# Questions about a minibinder for UPF0102 protein ENK29_02220

The target is UPF0102 protein ENK29_02220 from Gammaproteobacteria, shown here as a sequence that may be one domain of it: MERAVPSPSQAAGRKAEDLACDHLRARGLTCLARNFRCRQGEIDLVMKEGDTIVFVEVRARRGTRFGSAEESIDWRKQRKIVATARHFLHIRRLYSCAARFDVITLSGNEDRTRIRWIRDAFTAG

The binder is a 64-residue minibinder, and the first current lead is this starting design: DEEVFDEAEEYLMERLTSPPYFFNLEDKMTVYIDKDGDGDPKEYEFDLEDEDVFEKVEEVAEEQ

Modelled complex:
Amino acid sequence: MERAVPSPSQAAGRKAEDLACDHLRARGLTCLARNFRCRQGEIDLVMKEGDTIVFVEVRARRGTRFGSAEESIDWRKQRKIVATARHFLHIRRLYSCAARFDVITLSGNEDRTRIRWIRDAFTAG
Amino acid sequence: DEEVFDEAEEYLMERLTSPPYFFNLEDKMTVYIDKDGDGDPKEYEFDLEDEDVFEKVEEVAEEQ
Repeated sequence: MERAVPSPSQAAGRKAEDLACDHLRARGLTCLARNFRCRQGEIDLVMKEGDTIVFVEVRARRGTRFGSAEESIDWRKQRKIVATARHFLHIRRLYSCAARFDVITLSGNEDRTRIRWIRDAFTAG
Repeated sequence: DEEVFDEAEEYLMERLTSPPYFFNLEDKMTVYIDKDGDGDPKEYEFDLEDEDVFEKVEEVAEEQ
């Protein structure tokens, strides 16, 4: 049985999630789940800040620009994340917790990675 | 072990009639399966570093 070797983009994605999780943990958040998946979609990181459940989308960008349209999440993906988050809260029985949707964007090269944490990047609507 | 997680997810999504929910934390994968279709799924935990993890996932899937 041969072990699959991740492609460069898959390896970069795992590094980005690790960096994002570490960044948030250094700022007092705890990780509840990674790569939560169900029929409705997926969520990269589920964190907790105080009594708030924070659903985090991690984006790795090639290049150095922030604030472009590429940092926003299109509305279709937003809807999928919201639907998936509702399932997480239900299955983990977190009915009374506040919830929030954040984005972590990583950009730059492997020698210098810049991390931008965008709190409340979008709402459930 | 993230690749092991992805492979186990894909297997479970293909085999189970009720859609599972799953996530990882550290080196473990947690799966919620609603075997009875009553909306109260049962939780299963798999060690992604276990050499036999796929066999164990297969056993849980066959119980459905």

Every structure and every binding outcome below is computed by a model; none has been measured in an experiment.

## 1. E9K with N24V

Would the mutant carrying both E9K and N24V be preferred over the current lead for engaging the target?

No, the current lead is predicted to bind better, and it stays in place. In the lead, Glu9 on the binder's first helix forms a salt bridge with target Arg37. Asn24, on the first strand, pairs backbone to backbone with target Arg34 and rests against it. Neither new side chain settles into a clear position in the model. Lysine puts a positive charge where a negative one faced an arginine, so repulsion is a likely factor, but the two substitutions come together and their shares cannot be separated.

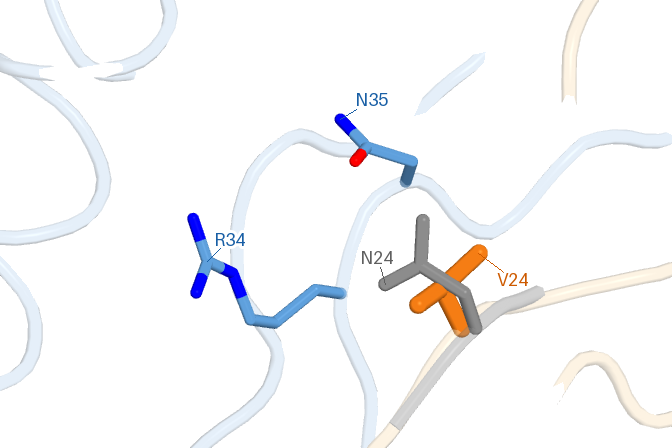
Close-up of N24V near target Arg34 and Asn35, with the old side chain gray, the new one orange and the target's residues blue. These views use one predicted model apiece and draw its polar contacts as dashes; only those that persist from model to model count as bonds in the text.

## 2. L25M

I have been asked to check the L25M mutant: is it a better binder than the current lead?

No, it is predicted to be a much poorer binder, so the lead is unchanged. Leu25 lies on the first strand, where its side chain sits against target Cys31. The model gives Met25 no dependable placement. Methionine is nonpolar too, so lost greasiness is not the answer; perhaps its longer, more flexible chain fits less well, though the contacts do not explain so large a drop.

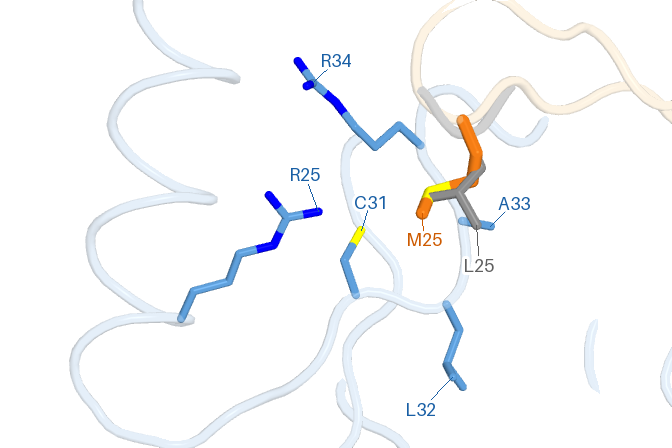
Close-up of L25M, with target residues including Cys31, Leu32 and Ala33.

## 3. L25F

I'm deciding whether to order a mutant with phenylalanine at the same position, L25F. Does it bind better or worse than the current lead?

Worse: binding is predicted to drop, and the lead carries on with Leu25. The leucine's contact with target Cys31 is the one at stake, and the modelled position of Phe25 is too uncertain to say what replaces it. Phenylalanine is nonpolar but bulkier than leucine, so a size limit here is a reasonable inference.

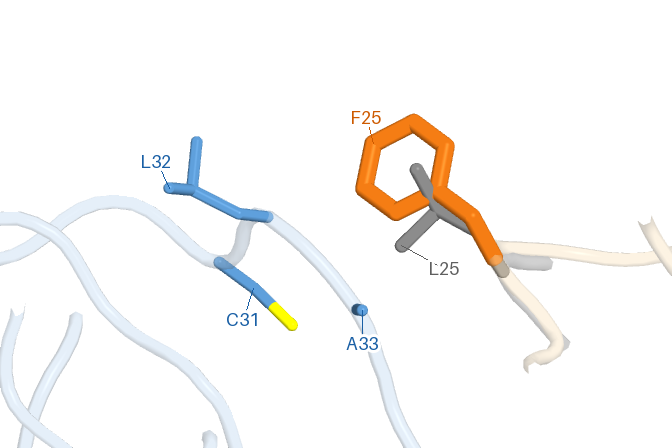
Close-up of L25F, with target Cys31, Leu32 and Ala33.

## 4. F5D

How does F5D alter the way the binder recognises the target?

Recognition is predicted to worsen greatly, and the lead keeps Phe5. This residue is on the first helix, where its ring lies against target Asn35. Aspartate is small and charged, and the model finds no reliable arrangement for it. The likely loss is the broad nonpolar surface of the ring, which aspartate cannot supply.

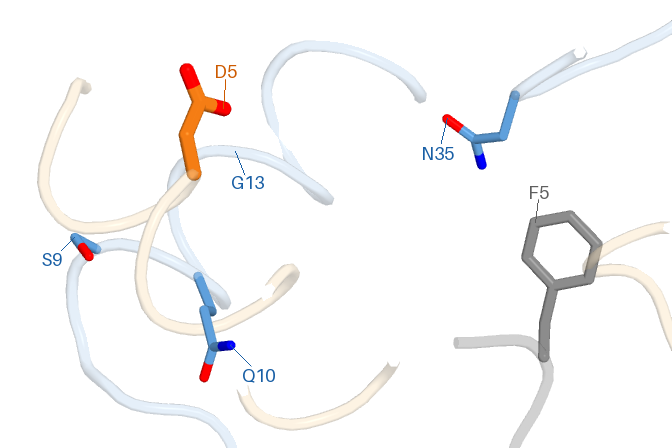
Close-up of F5D, laid onto the earlier design's pose, with target Asn35 and nearby Ser9, Gln10 and Gly13.

## 5. M13F with P20L

Would a mutant combining M13F and P20L be preferred over the current lead?

Yes, it is predicted to bind far better, and it becomes the current lead with both substitutions. Met13, on the first helix, only grazes target Arg39. Phe13 lies against target Cys38 and Arg39, and its backbone hydrogen-bonds to Arg39. Position 20, at the start of the first strand, makes only slight contact before and after.

Elsewhere, the backbones of binder Leu16 and Ser18 gain hydrogen bonds to target Arg39, and that of binder Gly39 gains one to target His90. Pro19 loses its packing on Arg39, and Asn24 its packing on Arg34. The larger aromatic surface of Phe13 probably helps, but the pair is tested only together, so P20L may contribute as well.

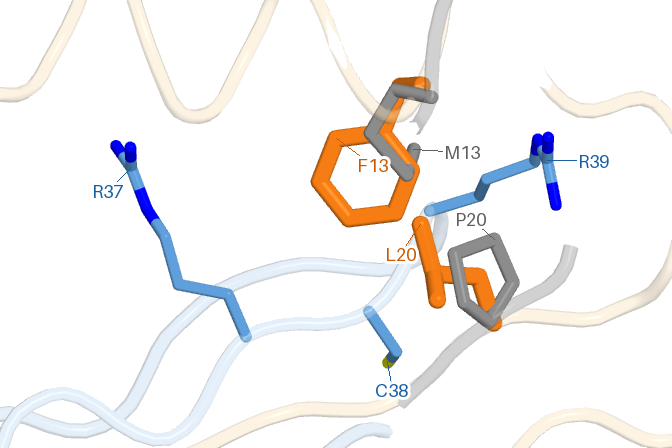
Close-up of M13F and P20L, with target Arg37, Cys38 and Arg39.

## 6. Y21H

My supervisor wants a second opinion on Y21H: is this mutant a better binder than the current lead?

No, it is predicted to be far poorer, and the lead keeps Tyr21. From the first strand, this tyrosine reaches four target residues: Phe36, Cys38, His87 and Ile91. His21 has no trustworthy placement in the model. Histidine is aromatic, but its ring is smaller and more polar, so it probably covers this largely nonpolar patch less well.

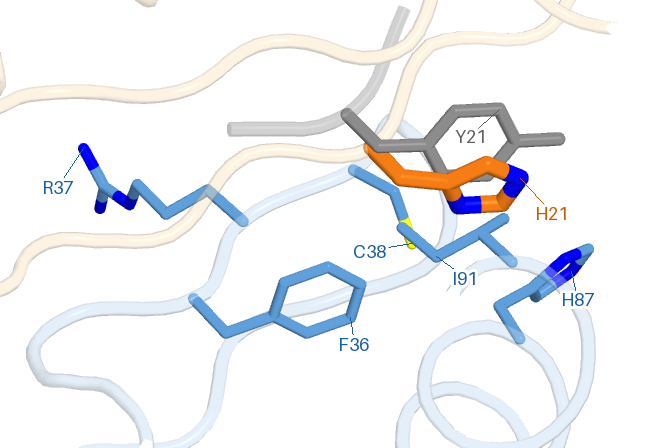
Close-up of Y21H, laid onto the earlier design's pose, with target Phe36, Cys38, His87 and Ile91 among the residues drawn.

## 7. Y21N

Before I order the Y21N mutant, should I expect it to bind better or worse than the current lead?

Worse, and by a wide margin in the prediction; the lead does not change. The same four contacts, with target Phe36, Cys38, His87 and Ile91, depend on Tyr21. Asparagine has no ring at all and is strongly polar, and the model cannot place it with any certainty. The missing aromatic surface is the likeliest reason for the drop.

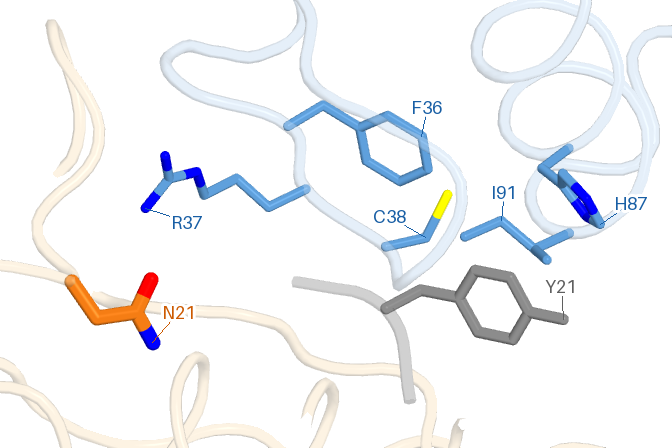
Close-up of Y21N, laid onto the earlier design's pose, with target Phe36, Cys38, His87 and Ile91 among the residues drawn.

## 8. E2Q

How does E2Q alter recognition of the target?

Recognition is predicted to improve, and E2Q joins M13F and P20L in the current lead. Glu2, near the start of the first helix, has no lasting contact with the target in the previous lead. Gln2 lies against target Arg14 and hydrogen-bonds to target Asn35, while the backbone hydrogen bond from binder Phe13 to Arg39 is lost. Glutamine is similar in size but uncharged. In the starting design Glu2 sits near target Glu17, so relief from like charges may be part of the gain.

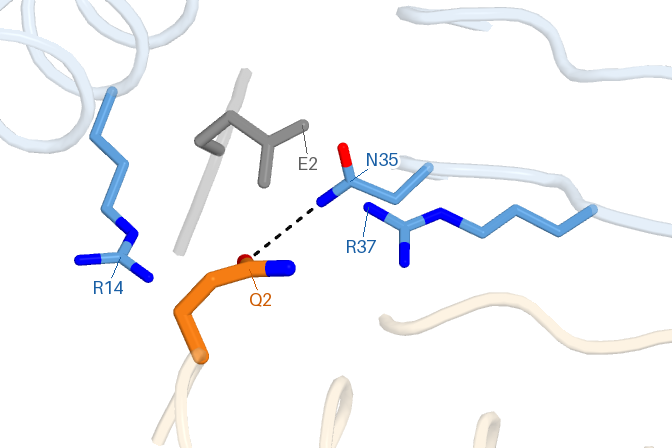
Close-up of E2Q, with the old binder laid onto the new pose and target Arg14, Asn35 and Arg37 drawn.

## 9. P19V

Would the P19V mutant be preferred over the current lead?

No, the lead is predicted to bind far better and remains as it is. Pro19 sits in the loop before the first strand and touches target Arg39 only lightly. With valine, the whole modelled pose shifts: Val19 pairs backbone to backbone with target Ala4, Gln2 loses its hydrogen bond to Asn35, and Phe5 loses its packing on Asn35 and Arg37. Proline's ring restricts the backbone, so its value here may lie in holding the loop's shape.

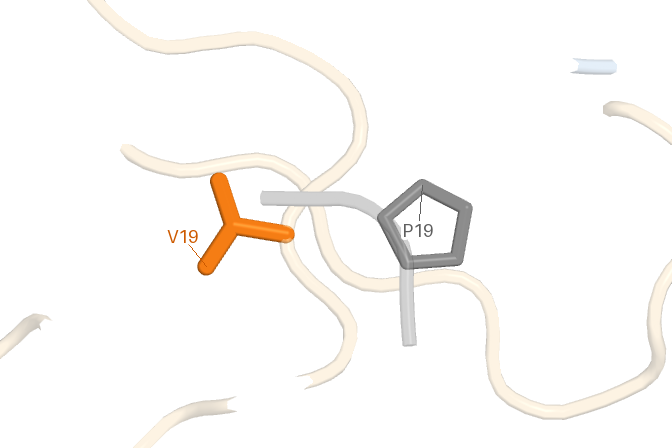
Close-up of P19V, with the old binder laid onto the new pose and no target residue near enough to be drawn.

## 10. Y21H, now alongside E2Q

Y21H is back, this time on a lead that carries E2Q. Is the mutant a better binder now?

No, it is again predicted to be a far poorer one, and Tyr21 stays. The tyrosine still covers target Phe36, Cys38, His87 and Ile91, and His21 still lacks a well-defined position. The gain at position 2 does not make up for the change, which fits the idea that histidine's smaller, more polar ring is a poor substitute.

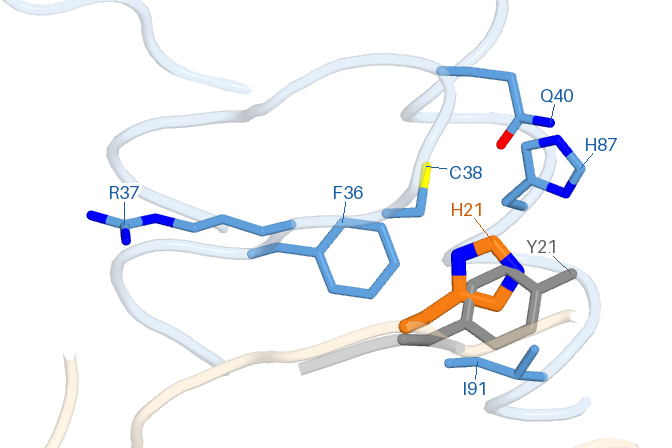
Close-up of Y21H, laid onto the earlier design's pose, with target Phe36, Cys38, His87 and Ile91 among the residues drawn.

## 11. N24M

I'm weighing up an order for the N24M mutant. Does it bind better or worse than the current lead?

Neither: the prediction puts them about level, and the lead keeps Asn24. Asn24 pairs with target Arg34 through the backbone, rests against it, and hydrogen-bonds to target Asn35. Met24 keeps only the backbone pairing. Since the side-chain contacts vanish at no clear cost, the backbone pairing is probably the more important part.

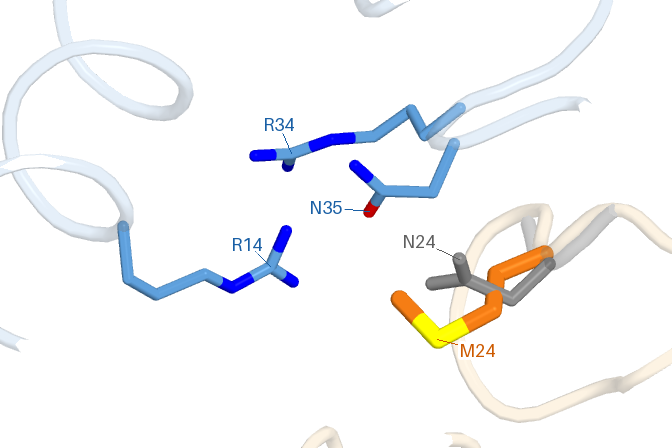
Close-up of N24M, with target Arg14, Arg34 and Asn35.

## 12. E10D

How does E10D alter the way the binder recognises the target?

Recognition is predicted to be essentially unchanged, and the lead stays the same. Glu10 is on the first helix but makes no lasting contact with the target, and neither does Asp10. The substitution keeps the negative charge and merely shortens the side chain, so a flat result is unsurprising.

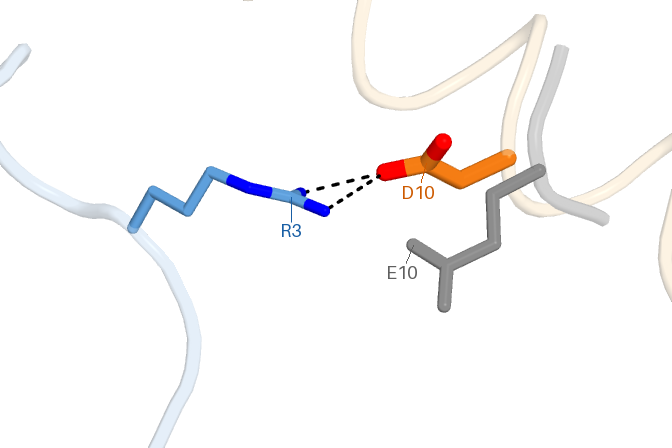
Close-up of E10D, with target Arg3.

## 13. L25F, on the newer lead

Would L25F be preferred now that the lead carries M13F, P20L and E2Q?

No, the current lead is predicted to bind far better, and it keeps Leu25. The leucine now packs against both target Cys31 and Leu32; Phe25 only brushes them. Binder Phe13 gains a backbone hydrogen bond to Arg39, but Gln2 and Asn24 lose their hydrogen bonds to Asn35, and Phe5 loses its packing on Arg37. The bulkier ring seems not to fit the space leucine fills.

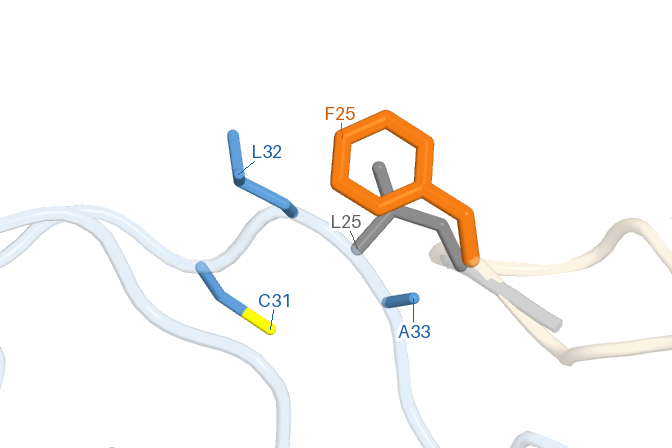
Close-up of L25F, with target Cys31, Leu32 and Ala33.

## 14. D1E with F23Y

A colleague asks about a mutant with both D1E and F23Y: is it a better binder than the current lead?

No, the two are predicted to be on par, and the lead is kept. Residue 1 has no steady contact with the target in either version. Phe23, on the first strand, packs against target Ala33, Phe36 and Arg92. Tyr23 keeps all three, adds Phe88, and hydrogen-bonds to Arg92. The added hydroxyl brings no predicted net gain, perhaps because it must give up contact with water to make that bond.

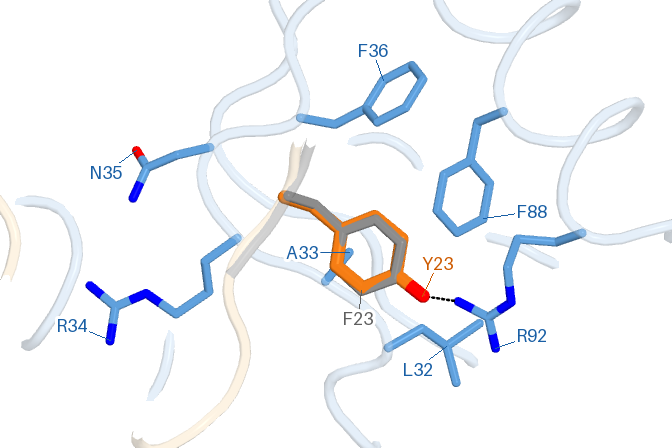
Close-up of F23Y, with target Ala33, Phe36, Phe88 and Arg92 among the residues drawn.

## 15. F22N

Should I order the F22N mutant, or does it bind worse than the current lead?

It is predicted to bind far worse, so Phe22 stays in the lead. On the first strand, Phe22 pairs backbone to backbone with target Arg37 and also lays its side chain against it. The model offers no firm position for Asn22. Asparagine is polar and smaller, so lost nonpolar character is a plausible cause.

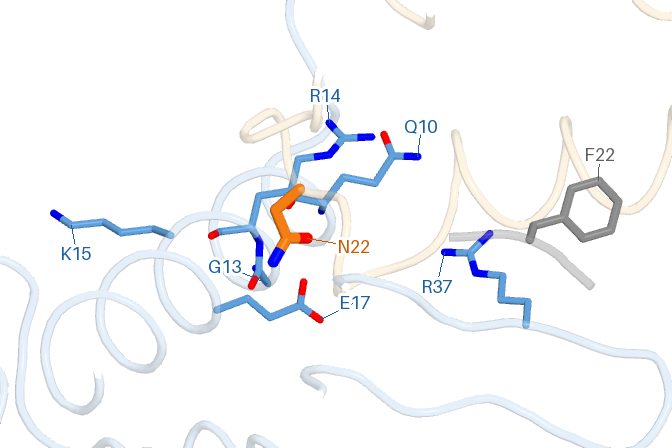
Close-up of F22N, laid onto the earlier design's pose, with target Arg37 and Arg14 among the residues drawn.

## 16. Y21P

How does Y21P alter recognition of the target?

Recognition is predicted to worsen greatly, and the lead holds on to Tyr21. The tyrosine's contacts with target Phe36, Cys38, His87 and Ile91 are again at risk, and Pro21 cannot be placed convincingly. Proline lacks an aromatic ring and also fits poorly within strands, so either property could contribute.

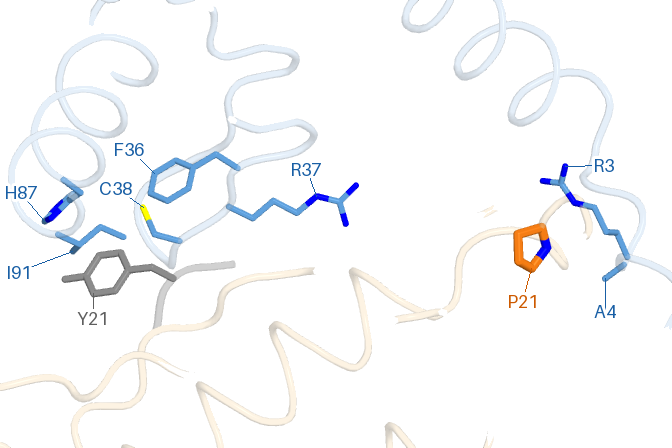
Close-up of Y21P, laid onto the earlier design's pose, with target Phe36, Cys38, His87 and Ile91 among the residues drawn.

## 17. F22V

Would the F22V mutant be preferred over the current lead?

Yes, it is predicted to bind better, and F22V is carried forward with E2Q, M13F and P20L. Val22 keeps the backbone pairing with target Arg37 but drops the side-chain packing, while binder Phe13 now rests against Arg37. Three contacts disappear: Gln2's hydrogen bond to Asn35, Phe5's packing on Arg37, and Asp6's salt bridge with Arg37. The contact changes alone do not account for the gain; valine's natural preference for strands may help.

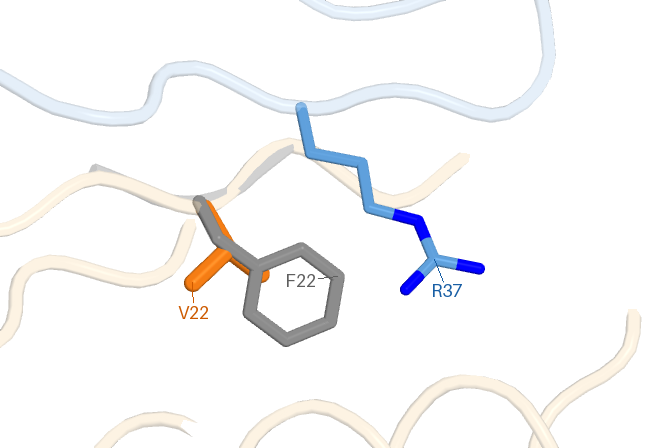
Close-up of F22V, with target Arg37.

## 18. N24R

I'd be grateful for a check on N24R: is this mutant a better binder than the current lead?

No, the prediction rates them about equal, and Asn24 stays. Arg24 keeps the backbone pairing with target Arg34 and packs against it, but the hydrogen bond from Asn24 to Asn35 goes. Farther off, binder Gly39 loses its backbone hydrogen bond to His90, and binder Asp40 its salt bridge with Arg93. Bringing a positive charge to an arginine-rich surface may offset what the longer side chain gains.

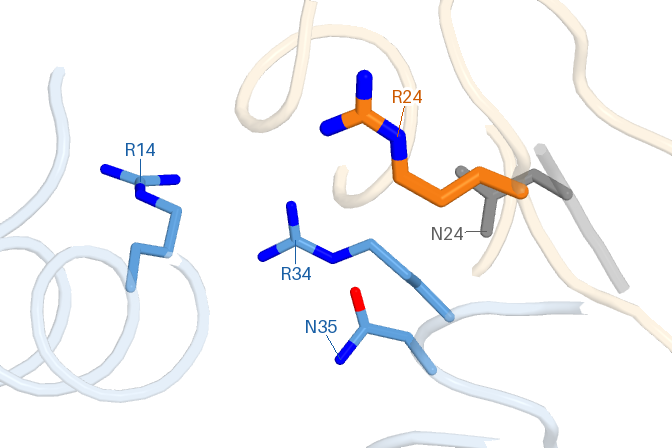
Close-up of N24R, with target Arg14, Arg34 and Asn35.

## Which design comes out on top?

The best design carries E2Q, M13F, P20L and F22V, and is predicted to bind far better than the starting design: DQEVFDEAEEYLFERLTSPLYVFNLEDKMTVYIDKDGDGDPKEYEFDLEDEDVFEKVEEVAEEQ

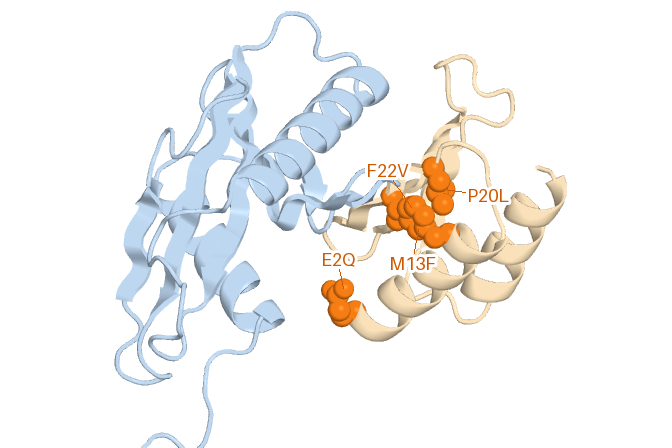
The whole final complex, with the target pale blue, the binder pale orange, and the side chains that differ from the start shown as orange spheres.

## What does this target want from a binder?

The predictions favor a first strand that pairs with the target's edge through its backbone and presents well-matched side chains. Position 21 wants tyrosine, which covers target Phe36, Cys38, His87 and Ile91; histidine, asparagine and proline all fare far worse. Position 25 wants leucine against Cys31 and Leu32, since methionine and phenylalanine both lose ground. Position 22 favors a nonpolar side chain, with valine ahead of phenylalanine and asparagine far behind.

Position 24 is more forgiving: methionine and arginine both match asparagine while keeping the backbone pairing with Arg34. At position 23, an aromatic ring suits Ala33, Phe36 and Arg92, and tyrosine appears to do as well as phenylalanine, though it is tested only alongside D1E.

On the first helix, the predictions favor phenylalanine over aspartate at position 5 and uncharged glutamine over glutamate at position 2. Phenylalanine at position 13 looks useful against Cys38 and Arg39, although its benefit is not separated from that of P20L. Glu9 offers Arg37 an opposite charge, and reversing it looks unwise, but E9K is tested only together with N24V. In the loop, Pro19 is best left alone.

Above all, avoid polar or poorly fitting replacements at positions 21, 22 and 25, and be wary of adding positive charge beside the target's many arginines.